Shaping a nanobody against holo-[acyl-carrier-protein] synthase

This site on bacterial holo-[acyl-carrier-protein] synthase mixes aromatic and aliphatic side chains with charges of both signs. A binder has to cover the greasy surface without leaving nearby acids and bases buried and unpaired. All structures and binding outcomes here come from computer prediction, not from experiment.

The target sequence: MVRGSGIDIVEIKKLDRAVKRWGDVFLKRVYTAKELAYSRSKRHPLQHLAARFAAKEAIFKALGNSPKLNFRDIEIINDVNGRPFCRIKNRKTSIALSLSHTDHYAVASAIL

The starting nanobody, numbered sequentially rather than by an antibody scheme: EVQLVESGGGLVQAGGSLRLSCVASGIDADLFLGAWYRQPPGNERDWVATINPFRTSYADSVKGRFTVSRDNAKNTLYLQMNSLEPEDTATYYCWDRNNMIWGQGTLVTVSS

The two are predicted to dock like this:
């Protein structure tokens, strides 16, 4: 039985503007060190950062916008086959994730 | 240390308007990942609105009536509340999602 769901979309150009405006202040407040390292290793880092932002927002929505978690408490991880999953600080919750992107947008869905 | 101070609450007649302010201060204070919550008397805190660098989001109960905005120069988050209803009576809290810090709250009472 679905106990919650969330979806979010991020315009990659707007993420680029946020990164240019605030730099590492923005990046280190939103992303974990592992997320930054993974994204920076890819040919198109902004696509991966945008997908992770969308995933975090989708997860917050699926959790009912709980005020008990910040962005870094939700870590998006890819397994050896590239499949995304999340790890949430102090929580053993199974969340089904799906991520996709174009050159312009990243989208994520989360089902609790 | 980051501090958040809400203001602008008060007594207002149904159909009226109020603008709430949340001023963030302290080293590393910022509100680019901010939110408003409200706590009706005798109830839990409910999510009202969220702002990030890309967009604003609203609870269904306030869509079209409330608007969140940010003044970067003043490091201030606003909540414009229009068409107020008695059901909007609550203590309104500003929340910095990044630092997970709450303000003290400001009471809004909407009379019939």
């Amino acid at each position: 039985m679905v106990r919650g769901s969330g979806i979010d979309i991020v315009e990659i150009k707007k993420l680029d503007r946020a990164v240019k405006r605030w730099g590492d202040v923005f990046l280190k407040r939103v992303y974990t060190a592992k997320e930054l390292a993974y994204s920076r290793s890819k040919r198109h880092p902004l696509q991966h950062l945008a997908a992770r932002f969308a995933a975090k927002e989708a997860i917050f929505k699926a959790l009912g916008n709980s005020p008990k978690l910040n962005f870094r408490d939700i870590e998006i991880i890819n397994d050896v086959n590239g499949r995304p999953f999340c790890r949430i600080k102090n929580r053993k919750t199974s969340i089904a994730l799906s991520l996709s992107h174009t050159d312009h947008y990243a989208v994520a869905s989360a089902i609790l | 240390e980051v501090q958040l101070v809400e203001s602008g609450g008060g007594l207002v007649q149904a159909g009226g308007s109020l603008r709430l302010s949340c001023v963030a201060s302290g080293i590393d204070a910022d509100l680019f990942l901010g939110a408003w919550y409200r706590q009706p008397p005798g109830n839990e805190r409910d999510w009202v609105a969220t702002i990030n660098p890309f967009r604003t989001s609203y609870a269904d109960s306030v869509k079209g009536r409330f608007t969140v905005s940010r003044d970067n120069a003043k490091n201030t988050l606003y909540l414009q509340m229009n068409s107020l209803e008695p059901e909007d009576t609550a203590t309104y809290y500003c929340w910095d999602r990044n630092n997970m810090i709450w303000g003290q709250g400001t009471l809004v009472t909407v009379s019939s």

At the outset, the nanobody's CDR1 lies along target Trp22, Val25, Phe26 and Arg29. CDR2 reaches the helical residues Lys14, Leu15 and Phe53 and the strand carrying Asp8, while CDR3 and the framework cover the target loop from Asn65 to Asn70. Each variant is compared with the parent sequence, meaning the best design up to that point.

1. F32L+L33A leaves predicted binding essentially unchanged. In CDR1, Phe32 spans target Trp22, Val25 and Phe26, whereas leucine reaches only Trp22. Ala33 still touches target Phe71, as Leu33 does. Smaller nonpolar side chains seem tolerable here, but the parent sequence stays.

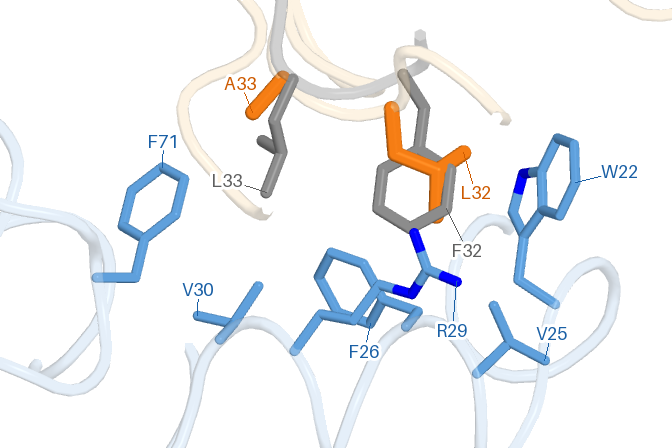
F32L+L33A near target Trp22, Val25, Phe26 and Phe71, with old side chains gray, new ones orange and target residues blue. Throughout, dashed lines are the polar contacts of just the one model drawn; the text follows the consensus of the predictions, so the two can differ.

2. With D30Q+F54Y, predicted binding is reduced. Neutral Gln30 in CDR1 gives up the salt bridge to target Arg29, and the binder's Asp28 loses its backbone hydrogen bond there. Tyr54 in CDR2 keeps the contacts with target Lys14, Leu15 and Phe53 and adds Val10. The cost could lie in the lost charge pair or in bringing a hydroxyl into greasy surroundings.

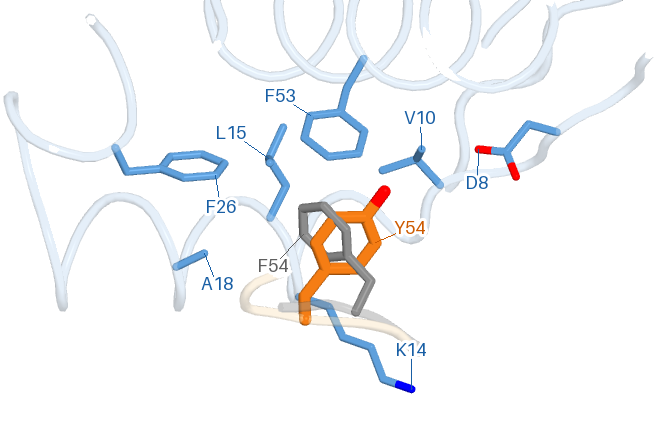
F54Y beside target Val10, Lys14, Leu15 and Phe53.

3. F54H alone reduces predicted binding sharply. Histidine touches target Lys14, Leu15 and Phe53 just as phenylalanine does, so the contacts do not explain the drop. A plausible inference is that this pocket poorly compensates a small, polar ring for the water it must shed.

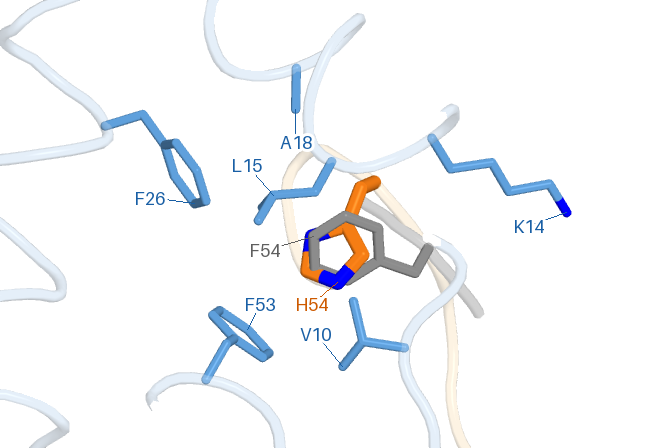
F54H among target Lys14, Leu15 and Phe53.

4. For D30E+R97P+M100N, predicted binding is greatly reduced. The model cannot place this variant reliably, so its contacts are unknown. In the parent sequence, Arg97 of CDR3 pairs with target Glu57 and leans on Phe60 and Phe71, while Met100 covers target Lys68, Leu69 and Asn70. Proline removes a charge and constrains the backbone, and asparagine is shorter and more polar than methionine, but no one edit can be blamed.

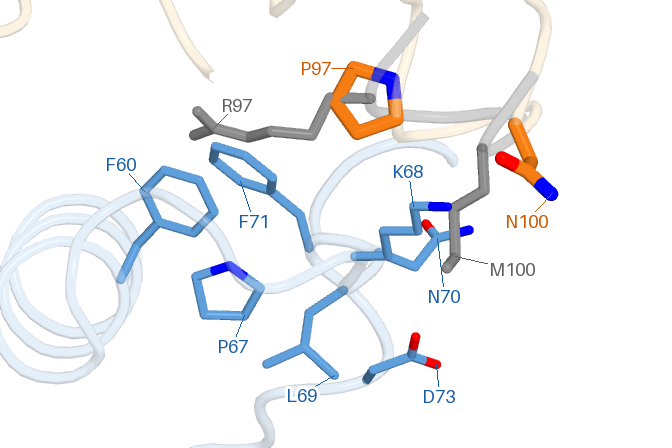
R97P+M100N with target Phe60, Lys68, Leu69, Asn70 and Phe71.

5. F32M+L33Y+P53G reduces predicted binding. Tyr33 stays against target Phe71 and gains a hydrogen bond to target Glu57, while the binder's Asn52 loses its own. Met32 and Gly53 make no lasting contact, although their predecessors both cover target Trp22 and Phe26. The binder's Asp30 also switches from target Arg29 to Arg21. Uncovering the aromatic patch may outweigh the new polar bond.

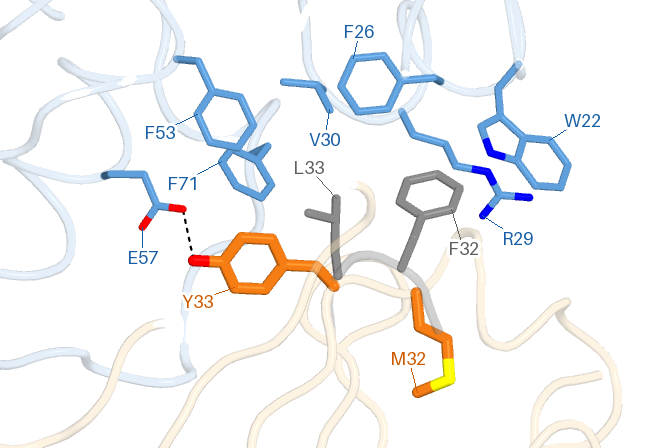
F32M+L33Y near target Trp22, Phe26, Glu57 and Phe71.

6. Predicted binding is reduced for D30N+F32L+L33G. Asn30 has no charge to offer target Arg29, Leu32 retains only target Phe26, and Gly33 has no side chain to reach target Phe71. Since F32L is tolerated in variant 1, suspicion falls on the missing acid, the glycine, or both.

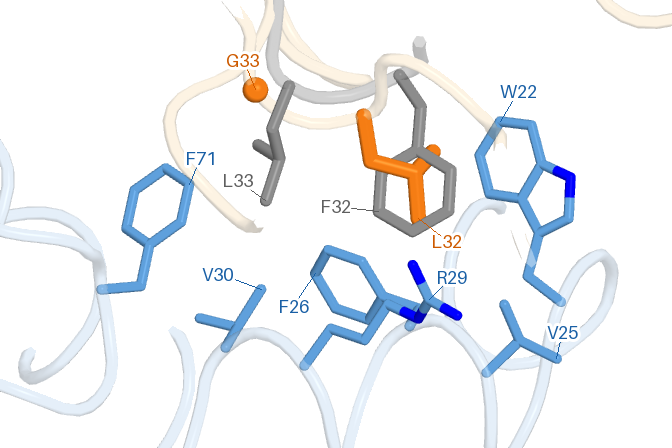
F32L+L33G with target Trp22, Val25, Phe26 and Phe71.

7. R55K+R97Y+N98T makes no appreciable difference to predicted binding. Lys55 in CDR2 preserves the salt bridge to target Asp8 and the hydrogen bond to the Ile9 backbone. It also pairs with target Glu57, which Tyr97 lets go while staying against Phe60 and Phe71. Thr98 only grazes the target. The binder shifts position and its Asp30 parts from target Arg29, so gains and losses may cancel. The parent sequence is retained.

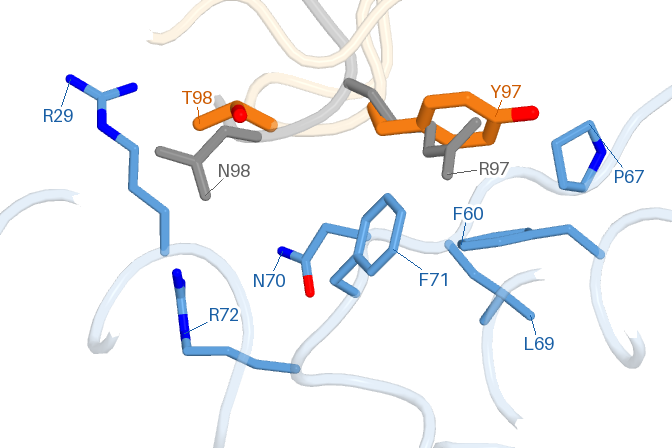
R97Y+N98T near target Arg29, Phe60, Asn70 and Phe71.

8. N98T on its own improves predicted binding. Asn98 in CDR3 rests against target Arg29 and hydrogen-bonds to Arg72; threonine keeps only the Arg29 contact, and the binder's Arg97 leaves target Phe60. These losses do not account for a gain. Perhaps the branched, less polar threonine suits the arginine's hydrocarbon stem or steadies the loop. N98T is carried forward.

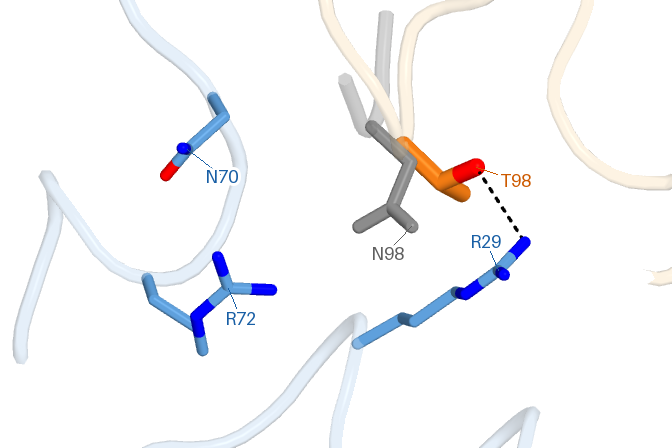
N98T beside target Arg29, Asn70 and Arg72.

9. Adding S57D+N99R improves predicted binding again. Ser57 in CDR2 has no stable partner, but aspartate forms a salt bridge with target Lys61, despite sitting near target Asp8. Arg99 in CDR3 lies against target Arg29, which asparagine merely brushes. That brings like charges together, though the binder's Asp96 now pairs with Arg29 as Asp28 lets go, and its Trp95 reaches target Phe60. The wider charge network may offset the repulsions. Both edits join the parent sequence, their separate effects unknown.

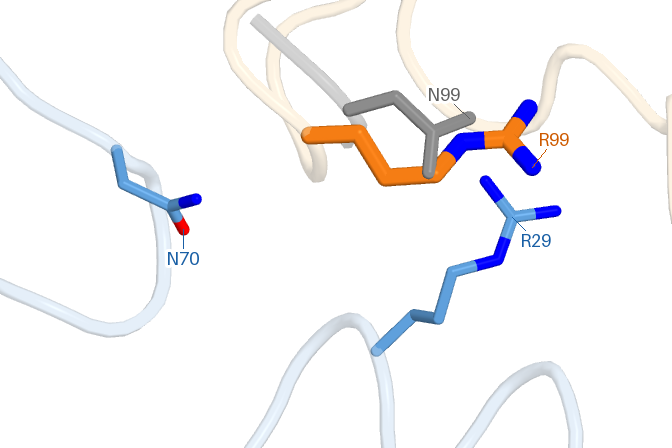
N99R next to target Arg29 and Asn70.

10. F32L+L33G causes a large reduction in predicted binding. Leu32 holds target Trp22 and Val25 but releases Phe26 and Arg29. Leu33, which by now touches both target Phe53 and Phe71, gives way to a glycine touching neither, and the salt bridge from binder Asp57 to target Lys61 disappears. Comparison with variant 1 points toward glycine, which may leave a cavity and loosen CDR1, although the parent sequences differ.

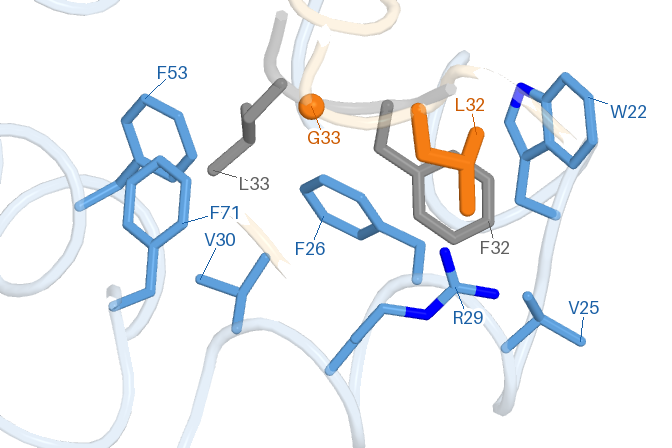
F32L+L33G with target Trp22, Val25, Phe26, Phe53 and Phe71.

11. Predicted binding is about the same with R55S+M100K. Ser55 abandons the salt bridge to target Asp8 but also removes a positive charge from beside target Lys61. Lys100 keeps target Leu69 and Asn70, loses Lys68 and gains a salt bridge to Asp73. The binder's Asp57 loses both its attractive and its repulsive neighbor. This looks like an even trade, and neither edit is kept.

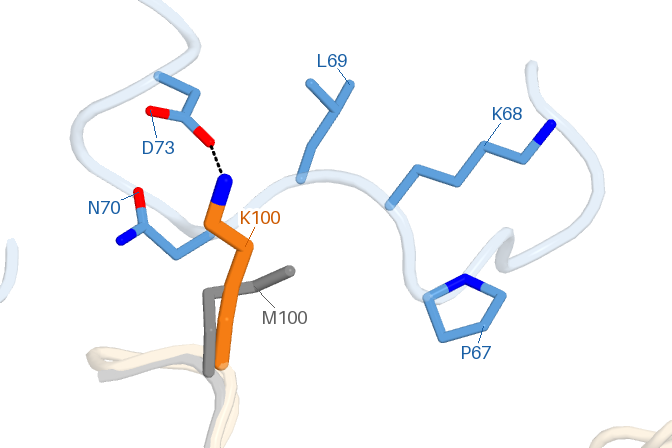
M100K along target Lys68, Leu69, Asn70 and Asp73.

12. F32H+W95M also leaves predicted binding unchanged. His32 exchanges broad nonpolar coverage for contact with target Trp22 alone, including a hydrogen bond. Met95 in CDR3 stays on target Pro67 but misses Phe60, which tryptophan reaches. Neither original ring appears indispensable, and position 32 seems more accepting of histidine than position 54. The parent sequence stands.

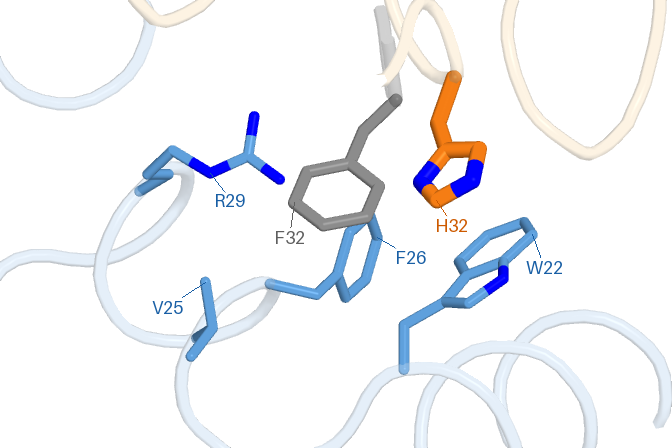
F32H beside target Trp22, Val25, Phe26 and Arg29.

13. With F32L+N52T+F54L, predicted binding is reduced. Leu32 slips off the aromatic patch and only skims target Arg29. Thr52 in CDR2 loses the hydrogen bond to target Glu57 and most of its contact with Phe53. Leu54 remains among target Val10, Leu15 and Phe53, trading Lys14 for Phe26. Trimming several side chains at once may loosen both loops.

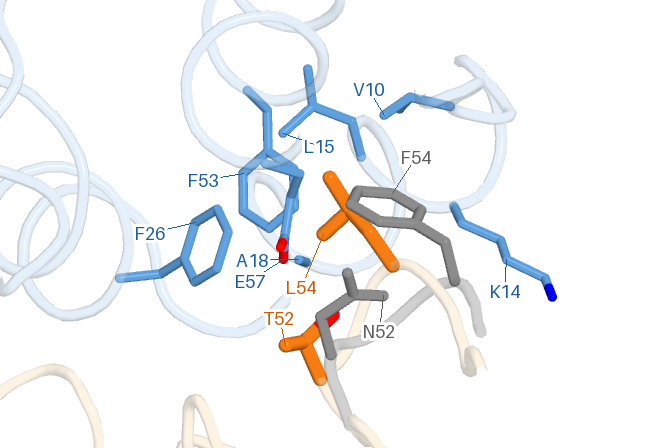
N52T+F54L near target Val10, Leu15, Phe26, Phe53 and Glu57.

14. F54L by itself leaves predicted binding unchanged and is not adopted. Leucine touches target Val10, Lys14 and Phe53, missing only Leu15, and the binder's Pro53 gains target Trp22. Set against histidine, this suggests that nonpolar character matters more here than aromaticity. It also implies that the loss in variant 13 involves the other edits.

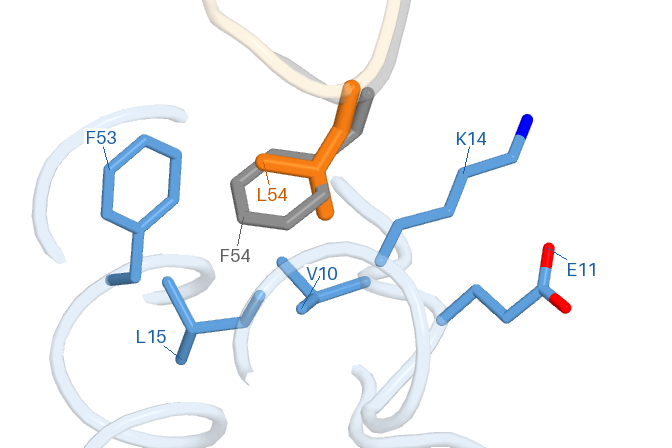
F54L among target Val10, Lys14, Leu15 and Phe53.

15. L33S+N52T+F54L reduces predicted binding. Leu54 keeps the pocket contacts of phenylalanine, but polar Ser33 retains only target Phe71, losing Phe53, and Thr52 touches target Phe53 without bonding to Glu57. Because F54L alone is neutral, L33S, N52T or their combination is the likelier cause.

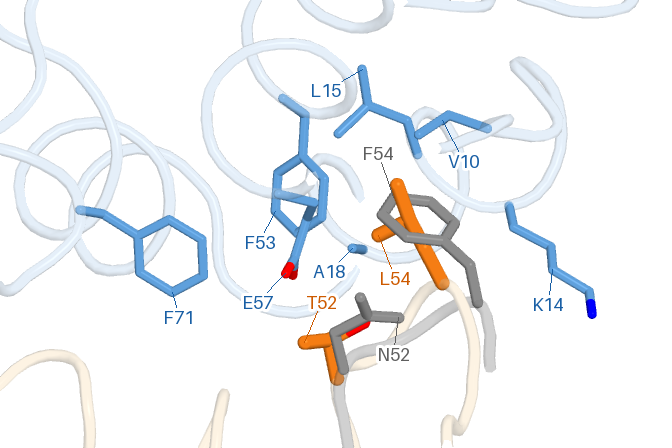
N52T+F54L with target Val10, Lys14, Leu15, Phe53 and Glu57.

16. For F32L+G34M+F54W, predicted binding is improved. Trp54 keeps target Val10, Lys14, Leu15 and Phe53 and extends to Ala18 and Phe26. Leu32 matches the reach of phenylalanine, while Met34 in CDR1, like the glycine it replaces, has no persistent target contact. The binder's Asp30 regains its salt bridge to target Arg29, and Asn52 lets go of target Phe53 and Glu57. Fuller filling of the pocket is an appealing explanation, but Met34 could also help by bracing the loop. All three edits are kept.

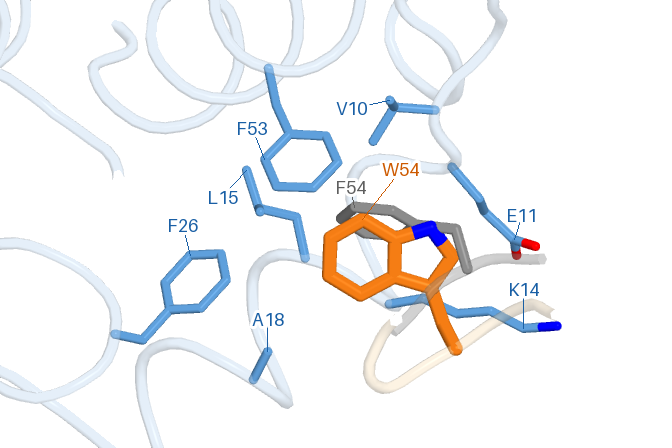
F54W among target Val10, Lys14, Leu15, Ala18, Phe26 and Phe53.

Variant 16 is the best design overall, carrying F32L+G34M+F54W+S57D+N98T+N99R. Its predicted binding is greatly improved over the start, and its interface is modelled with confidence.

The final sequence: EVQLVESGGGLVQAGGSLRLSCVASGIDADLLLMAWYRQPPGNERDWVATINPWRTDYADSVKGRFTVSRDNAKNTLYLQMNSLEPEDTATYYCWDRTRMIWGQGTLVTVSS

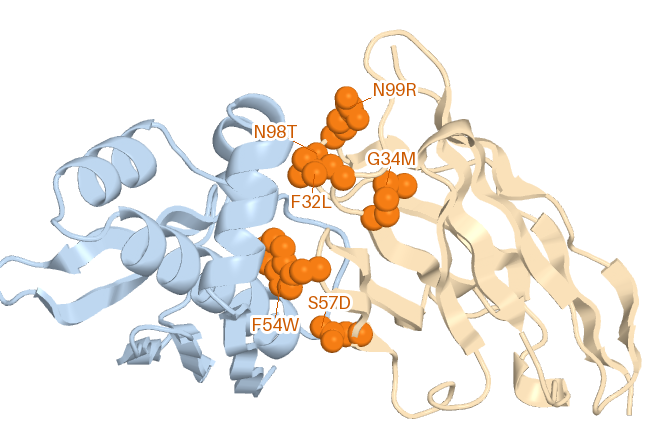
The whole final complex, with the target pale blue, the binder pale orange and side chains that differ from the start as orange spheres.

The predictions favor a binder that covers this target's greasy surface first. Binder position 54 wants a substantial hydrophobic side chain for the pocket around target Val10, Leu15 and Phe53: phenylalanine and leucine are comparable, and tryptophan features in the best design. Leucine at 33 suits target Phe53 and Phe71, phenylalanine or leucine at 32 covers Trp22, Val25 and Phe26, and Pro53 sits against target Ala18. The binder's Tyr37, Trp47, Trp95, Met100 and Trp102 line the target loop around Pro67.

Around that core, the favored design pairs binder Asp30 with target Arg29, Arg55 with target Asp8, and Arg97 with target Glu57, though each pairing is absent from some variant with unchanged predicted binding. Threonine at 98, beside target Arg29, is the one gain traced to a single edit. Asp57 and Arg99 are favored as a pair, even though the final model places each near a like charge and no longer shows the Lys61 salt bridge.

The clearest thing to avoid is histidine at 54. Glycine or a polar residue at 33, a neutral amide at 30, threonine at 52, glycine at 53 and proline at 97 appear only in variants with reduced predicted binding, but always alongside other edits, so the case against each is less certain.